The target was the copper chaperone CopZ from Salinibacter.

Target sequence: MKREQAAFDVPDMKCSGCVERVQSVLSRLDGVQSAAADLEAKTATVRYDADRTSPEALLETIEEVGYSPTRA

Starting minibinder sequence: SPEHAAVVMKFVKGYGEQIAQLMLKIAEPKEFVRNLRILLIKQGRKDGKDVTELDAAFDAILNDPEDIERLYKILKRRLERKFGISFEAARNQ

The predicted pose of the binder on its target:
Amino acid sequence: MKREQAAFDVPDMKCSGCVERVQSVLSRLDGVQSAAADLEAKTATVRYDADRTSPEALLETIEEVGYSPTRA
Amino acid sequence: SPEHAAVVMKFVKGYGEQIAQLMLKIAEPKEFVRNLRILLIKQGRKDGKDVTELDAAFDAILNDPEDIERLYKILKRRLERKFGISFEAARNQ
């Protein structure tokens, strides 16, 4: 297991429901140990196993629920 | 809404190269999204997919400038990353 952390800017998270949706979908992705989204900062921070997932897969997961992330 | 963009984003898998070529051709976001609808509905029907939800999502997106920009931005960023290109730079070739 190769523990890493990535952060993403998600400026179009505008409500608590948006934050919960992004956090939920990331937390359920294989290889994700924890995900925390912050409405005020418009960020998501993910701790993950780099042998099982990647920042690119995390970006794609956020995009697939309709948000426009960038790596922070 | 993010939900309408999500419907489109789940459907685009397998069409990335065609969508990238469309984005090279059409730089204006609303015109791009109109043509994306035509492309995906045509290809989805050809591939035997149910396009009802997709078509409804496009209808909703095209009535909301914020949704047009959201979808365009998501696709632009994903495709530039996937193919290692800049659409702006490539159009100037």
């Amino acid at each position: 297991m190769k523990r890493e952390q990535a952060a993403f800017d998600v400026p179009d998270m505008k409500c608590s429901g948006c934050v919960e949706r992004v956090q939920s979908v990331l937390s359920r992705l294989d290889g994700v140990q924890s995900a925390a989204a912050d409405l005020e900062a418009k960020t998501a921070t993910v701790r993950y196993d780099a042998d099982r997932t990647s920042p690119e897969a995390l970006l794609e997961t956020i995009e697939e629920v309709g948000y426009s992330p960038t790596r922070a | 809404s993010p939900e309408h963009a999500a419907v489109v984003m789940k459907f685009v898998k397998g069409y990335g190269e065609q969508i990238a070529q469309l984005m090279l051709k059409i730089a204006e976001p609303k015109e791009f999204v109109r043509n994306l609808r035509i492309l995906l509905i045509k290809q989805g029907r050809k591939d035997g997919k149910d396009v009802t939800e997709l078509d409804a999502a496009f209808d909703a997106i095209l009535n909301d400038p914020e949704d047009i920009e959201r979808l365009y931005k998501i696709l632009k960023r994903r495709l530039e990353r996937k193919f290692g290109i800049s659409f702006e730079a490539a159009r100037n070739q």

All structures and binding outcomes described here were predicted by computation, and none was measured in an assay.

## Candidate 1: K73G and R81P

The binder was changed by K73G and R81P, both in helix 5. In the starting design, which was the first baseline, Lys73 rested against target Ser68, while Arg81 lay against target Leu59 and formed a salt bridge with Glu63. What followed was a large impairment of predicted binding.

The candidate could not be placed reliably on the target. Glycine and proline both tend to destabilize helices, so the pair may have disturbed helix 5 as well as removing the salt bridge.

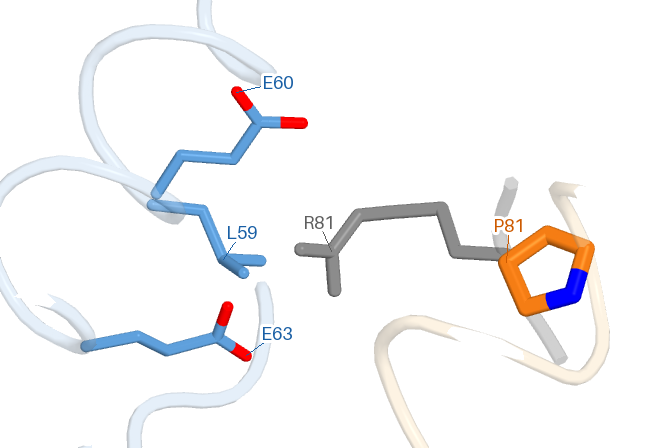
R81P is shown with the old side chain in gray, the new one in orange, and target Leu59, Glu60 and Glu63 in blue. In every panel, a dashed line is a polar contact in that particular model; the discussion ignores those that don't recur across predictions.

## Candidate 2: R77W and R78K

R77W and R78K replaced adjacent arginines in helix 5. Arg77 had hydrogen-bonded to target Ser68, including its backbone, and touched Thr70. Arg78 had formed salt bridges with target Glu63 and Glu64 and a hydrogen bond to the Glu60 backbone. With both mutations, affinity was expected to fall sharply.

No dependable binding arrangement emerged. Lysine may have been unable to reproduce arginine's spread of polar contacts, or tryptophan may have been too bulky.

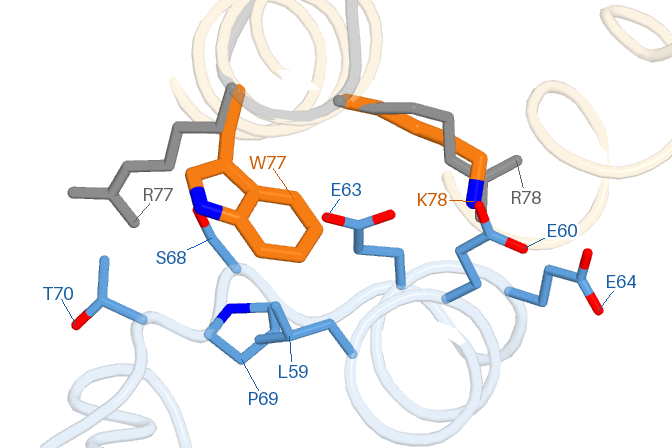
R77W and R78K are overlaid on the earlier design's pose, near target Glu60, Glu63, Glu64, Ser68 and Thr70.

## Candidate 3: K73T and R77E

K73T and R77E altered the two binder residues that flanked target Ser68, one through packing and the other through hydrogen bonds. The pair weakened modelled binding and was not kept.

Thr73 made no consistent contact, and Glu77 only grazed target Pro69 and Thr70. One plausible cost was the charge reversal at position 77, on a helix facing several acidic target residues.

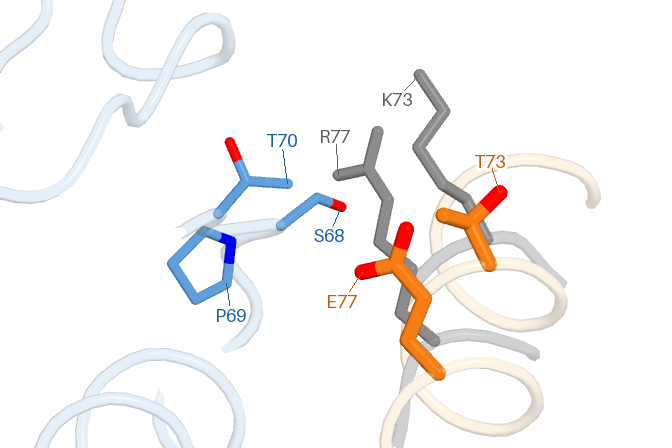
K73T and R77E are shown with target Ser68, Pro69 and Thr70.

## Candidate 4: K73H

K73H changed only the binder lysine that leaned on target Ser68. This candidate roughly matched the baseline in predicted binding, so the baseline stayed.

His73 brushed Ser68, and binder Arg77 lost its hydrogen bond to the Ser68 backbone. Neither that bond nor the lysine's packing therefore appeared essential.

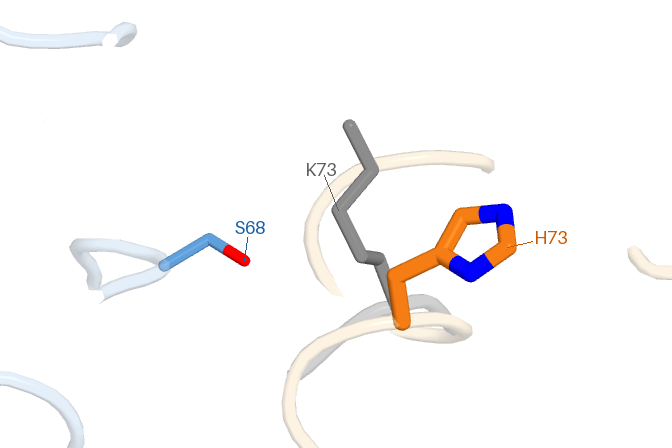
K73H is shown beside target Ser68.

## Candidate 5: I74K

I74K replaced a helix 5 isoleucine nestled against target Glu63, Gly66, Tyr67 and Ser68. Relative to the baseline, it greatly weakened the computed association.

The binder's position on the target became uncertain. Isoleucine probably supplied a compact, nonpolar fit where the target helix runs into a loop, and burying a charged lysine there would carry a cost for shedding water.

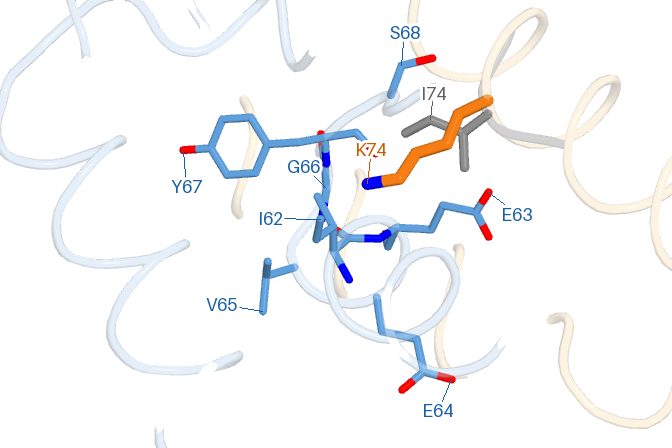
I74K is overlaid on the earlier design's pose, with target residues Ile62 through Ser68.

## Candidate 6: P2A and R77M

P2A changed the helix 1 proline that sat against target Gly66 and Tyr67, and R77M replaced the arginine hydrogen-bonded to target Ser68. The combination seemed to hurt predicted binding and was set aside.

Ala2 kept the proline's partners, Met77 lay against Ser68 and Thr70 without hydrogen bonds, and binder Arg70 gained a hydrogen bond to the target Gly66 backbone. The penalty could have come from losing proline's rigidity or from placing a nonpolar methionine beside polar residues.

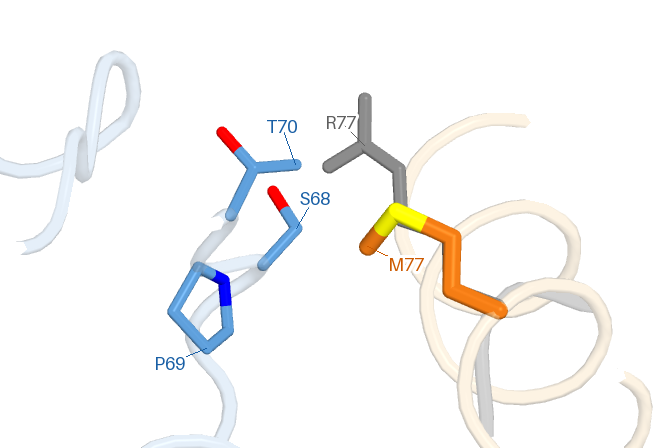
R77M is shown with target Ser68, Pro69 and Thr70.

## Candidate 7: P2E and I74R

The binder received P2E and I74R. Both original residues had touched target Gly66 and Tyr67, with Ile74 also reaching Glu63 and Ser68. The predicted result was severely impaired binding.

No trustworthy complex was obtained. As with I74K, a long, charged side chain at position 74 was a likely cause, although binder Glu2 may have contributed.

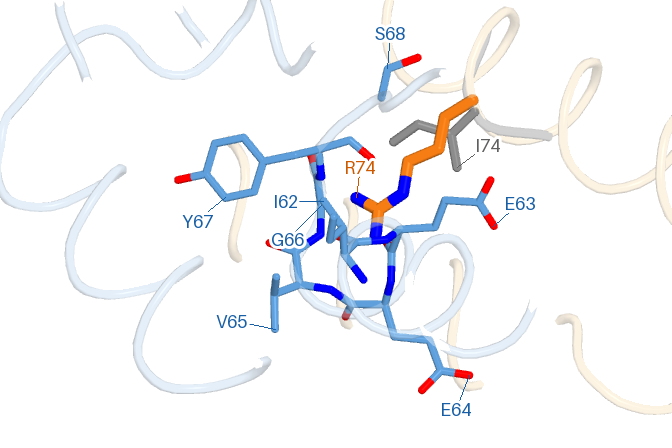
I74R is overlaid on the earlier design's pose, beside target residues Ile62 through Ser68.

## Candidate 8: M9Q

M9Q replaced a helix 1 methionine that lightly touched target Glu63 and Glu64. With glutamine there, affinity was expected to decrease, and the baseline was retained.

Gln9 formed a hydrogen bond to the Glu63 backbone. However, binder Arg78 lost its packing and backbone hydrogen bond with target Glu60, and binder Arg77 no longer rested on target Thr70. The new bond apparently did not repay the contacts lost along helix 5.

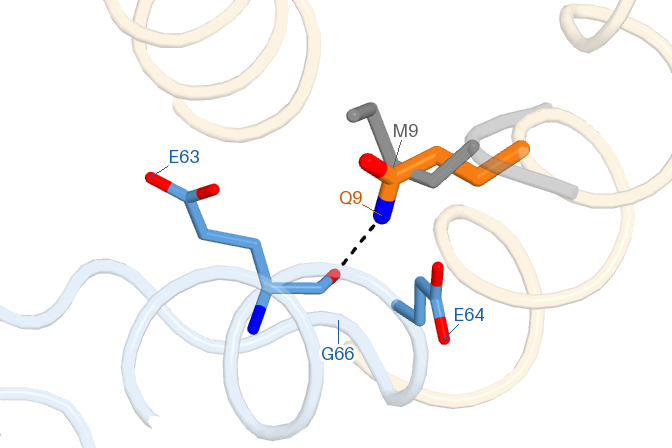
M9Q is shown with target Glu63, Glu64 and Gly66.

## Candidate 9: R70Y

R70Y substituted the helix 5 arginine that formed a salt bridge with target Asp12. The mutation weakened modelled binding by a wide margin.

The candidate had no well-defined placement. A neutral, rigid tyrosine ring cannot pair ionically with aspartate, suggesting that this part of the target favored a positive charge on a flexible side chain.

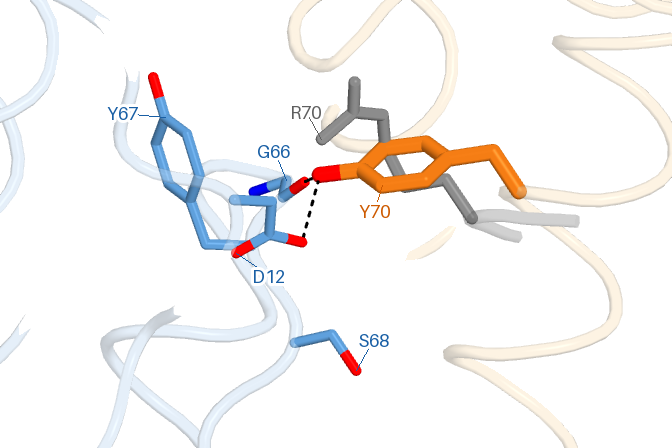
R70Y is shown with target Asp12, Gly66, Tyr67 and Ser68.

## Candidate 10: A6D

A6D changed the helix 1 alanine that sat against target Val65. This candidate fell far short of the baseline in predicted binding.

Its contacts could not be assigned reliably. Aspartate was probably too large and polar for a spot filled by a methyl group, and nearby target Glu64 may have repelled it.

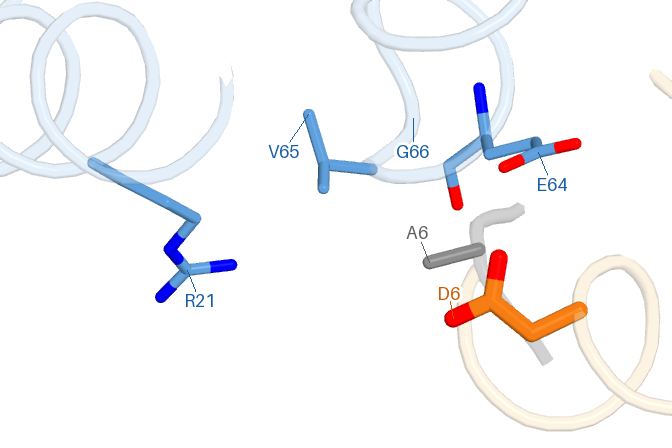
A6D is shown with target Arg21, Glu64, Val65 and Gly66.

## Candidate 11: V7A

V7A shortened a helix 1 residue that had no persistent contact with the target. Relative to the baseline, it strengthened the computed association, and this candidate became the new baseline.

Ala7 made no lasting contact either, but binder Arg70 gained a hydrogen bond to the target Gly66 backbone. Alanine favors helices more than valine does and may have helped helix 1 settle. The same bond had appeared in candidate 6, so it did not by itself guarantee a gain.

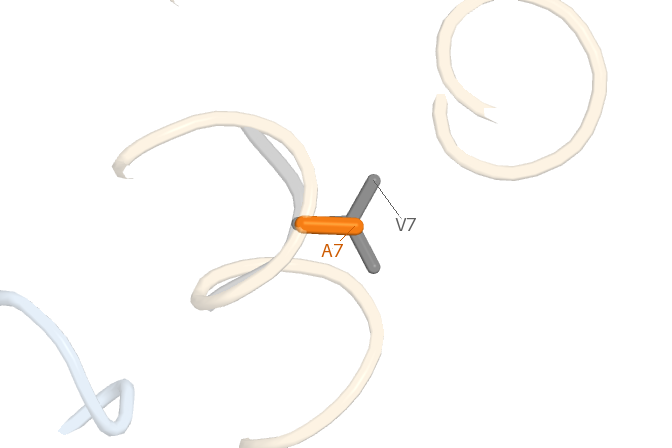
V7A is shown with no target residue close enough to draw.

## Candidate 12: R70K and R78K

R70K and R78K were added to the V7A baseline. Binder Arg70 had engaged target Asp12 and the Gly66 backbone, while Arg78 had linked target Glu60, Glu63 and Glu64. The change seemed to hurt predicted binding badly and was dropped.

Lys70 preserved both the salt bridge and the hydrogen bond. Lys78 merely skimmed Glu60 and Glu63, and binder Lys73 lost its packing against target Ser68. This pointed to position 78, where arginine's broad guanidinium group probably mattered beyond its charge, though R78K was never tested alone.

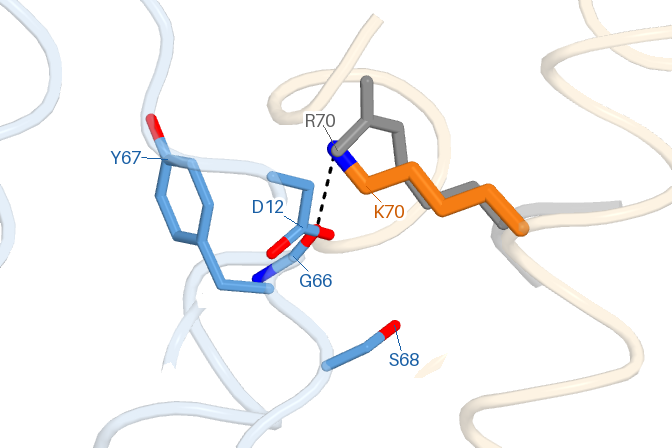
R70K is shown with target Asp12, Gly66, Tyr67 and Ser68.

## Candidate 13: M9Y

The binder was changed by M9Y, at the methionine that grazed target Glu63 and Glu64. A large loss of predicted binding followed, and Met9 stayed.

No convincing bound arrangement was found, perhaps because the ring crowded the target helix. Together with M9Q, this suggested a preference for a flexible, nonpolar side chain, even at so light a contact.

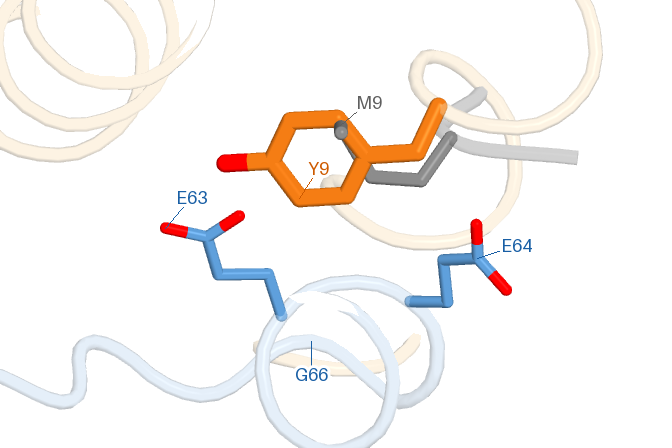
M9Y is shown with target Glu63, Glu64 and Gly66.

## Candidate 14: K73T and R77N

K73T and R77N shortened the binder lysine that rested on target Ser68 and the arginine that hydrogen-bonded to it and touched Thr70. With this pair, affinity was expected to increase, and both mutations joined V7A in the baseline.

Thr73 only brushed Ser68, and Asn77 made glancing contact with target Pro69 and Thr70, so the contacts did not explain the gain. Candidate 3 had also carried Thr73, which suggested that neutral asparagine suited position 77 better than glutamate. That comparison was imperfect because candidate 3 lacked V7A.

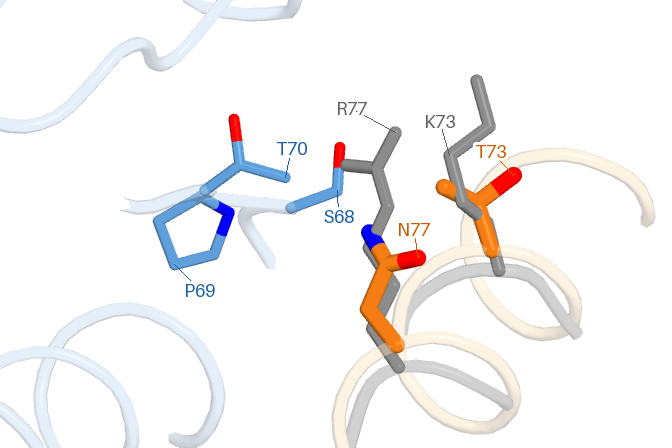
K73T and R77N are shown with target Ser68, Pro69 and Thr70.

## Candidate 15: K46R

K46R replaced a helix 3 lysine with no regular target contact. It left modelled binding essentially as it was and was not carried forward.

Arg46 likewise found no steady partner on the target. Keeping the same charge outside the interface probably changed little.

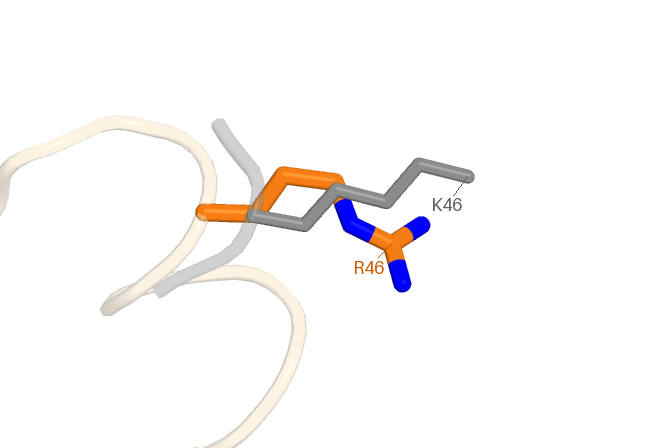
K46R is shown with no target residue within drawing range.

## Candidate 16: G16E and L71I

G16E in helix 2 and L71I in helix 5 altered two binder residues without sustained target contacts. The candidate was predicted to outbind the baseline, and both mutations were kept.

Neither new residue engaged the target consistently, but binder Ala5 now rested against target Gly66. Replacing glycine may have steadied helix 2, or isoleucine may have adjusted the packing between helices. Their contributions could not be separated.

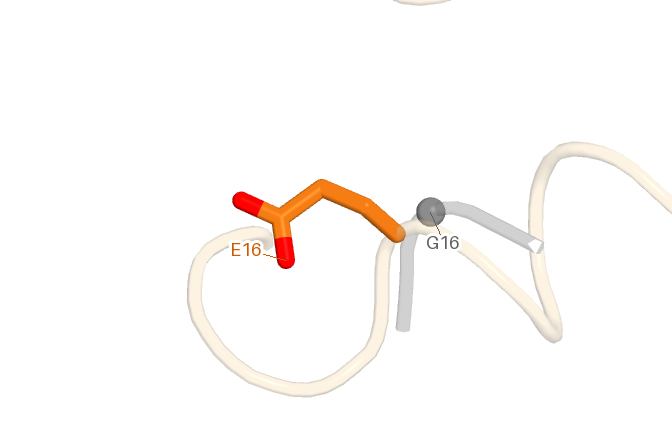
G16E is shown with no target residue near enough to include.

## The final design and the target's preferences

Candidate 16 was the best design overall, carrying V7A, G16E, L71I, K73T and R77N. Its predicted binding was far better than that of the starting design, and its interface was modelled with confidence.

Final sequence: SPEHAAAVMKFVKGYEEQIAQLMLKIAEPKEFVRNLRILLIKQGRKDGKDVTELDAAFDAILNDPEDIERIYTILKNRLERKFGISFEAARNQ

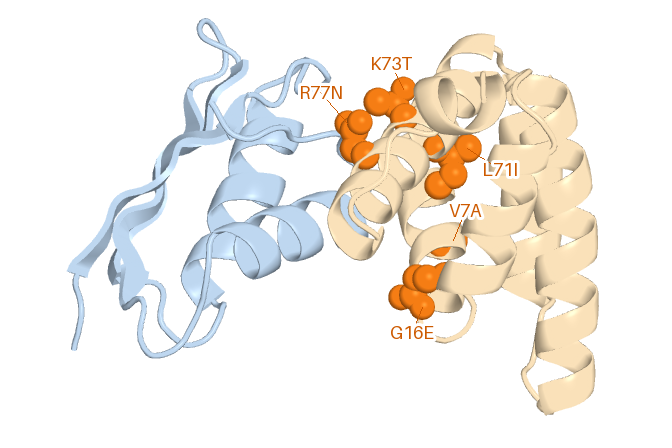
The whole final complex is shown with the target in pale blue, the binder in pale orange, and side chains that differ from the start as orange spheres.

The predictions favored a nonpolar center flanked by positive charges along binder helix 5. Ile74 fitted against target Glu63 and the Gly66 to Ser68 loop. Binder Arg70 paired with target Asp12 and hydrogen-bonded to the Gly66 backbone, Arg78 engaged target Glu60, Glu63 and Glu64, and Arg81 met target Leu59 and Glu63. Binder Glu66 added a salt bridge to target Lys14, though it was never varied.

On helix 1, the favored design placed compact Pro2, Ala5 and Ala6 against the target stretch from Val65 to Tyr67, with flexible Met9 against target Glu64. Its gains came from mutations outside the direct interface and from shorter, neutral polar residues at positions 73 and 77 together, with the central contacts left intact.

The predictions argued against positive charge at binder position 74, aspartate at 6, tyrosine at 70, and glutamine or tyrosine at 9. On the less certain evidence of paired mutations, they also disfavored lysine at 78, glutamate at 77, and helix-breaking residues within helix 5.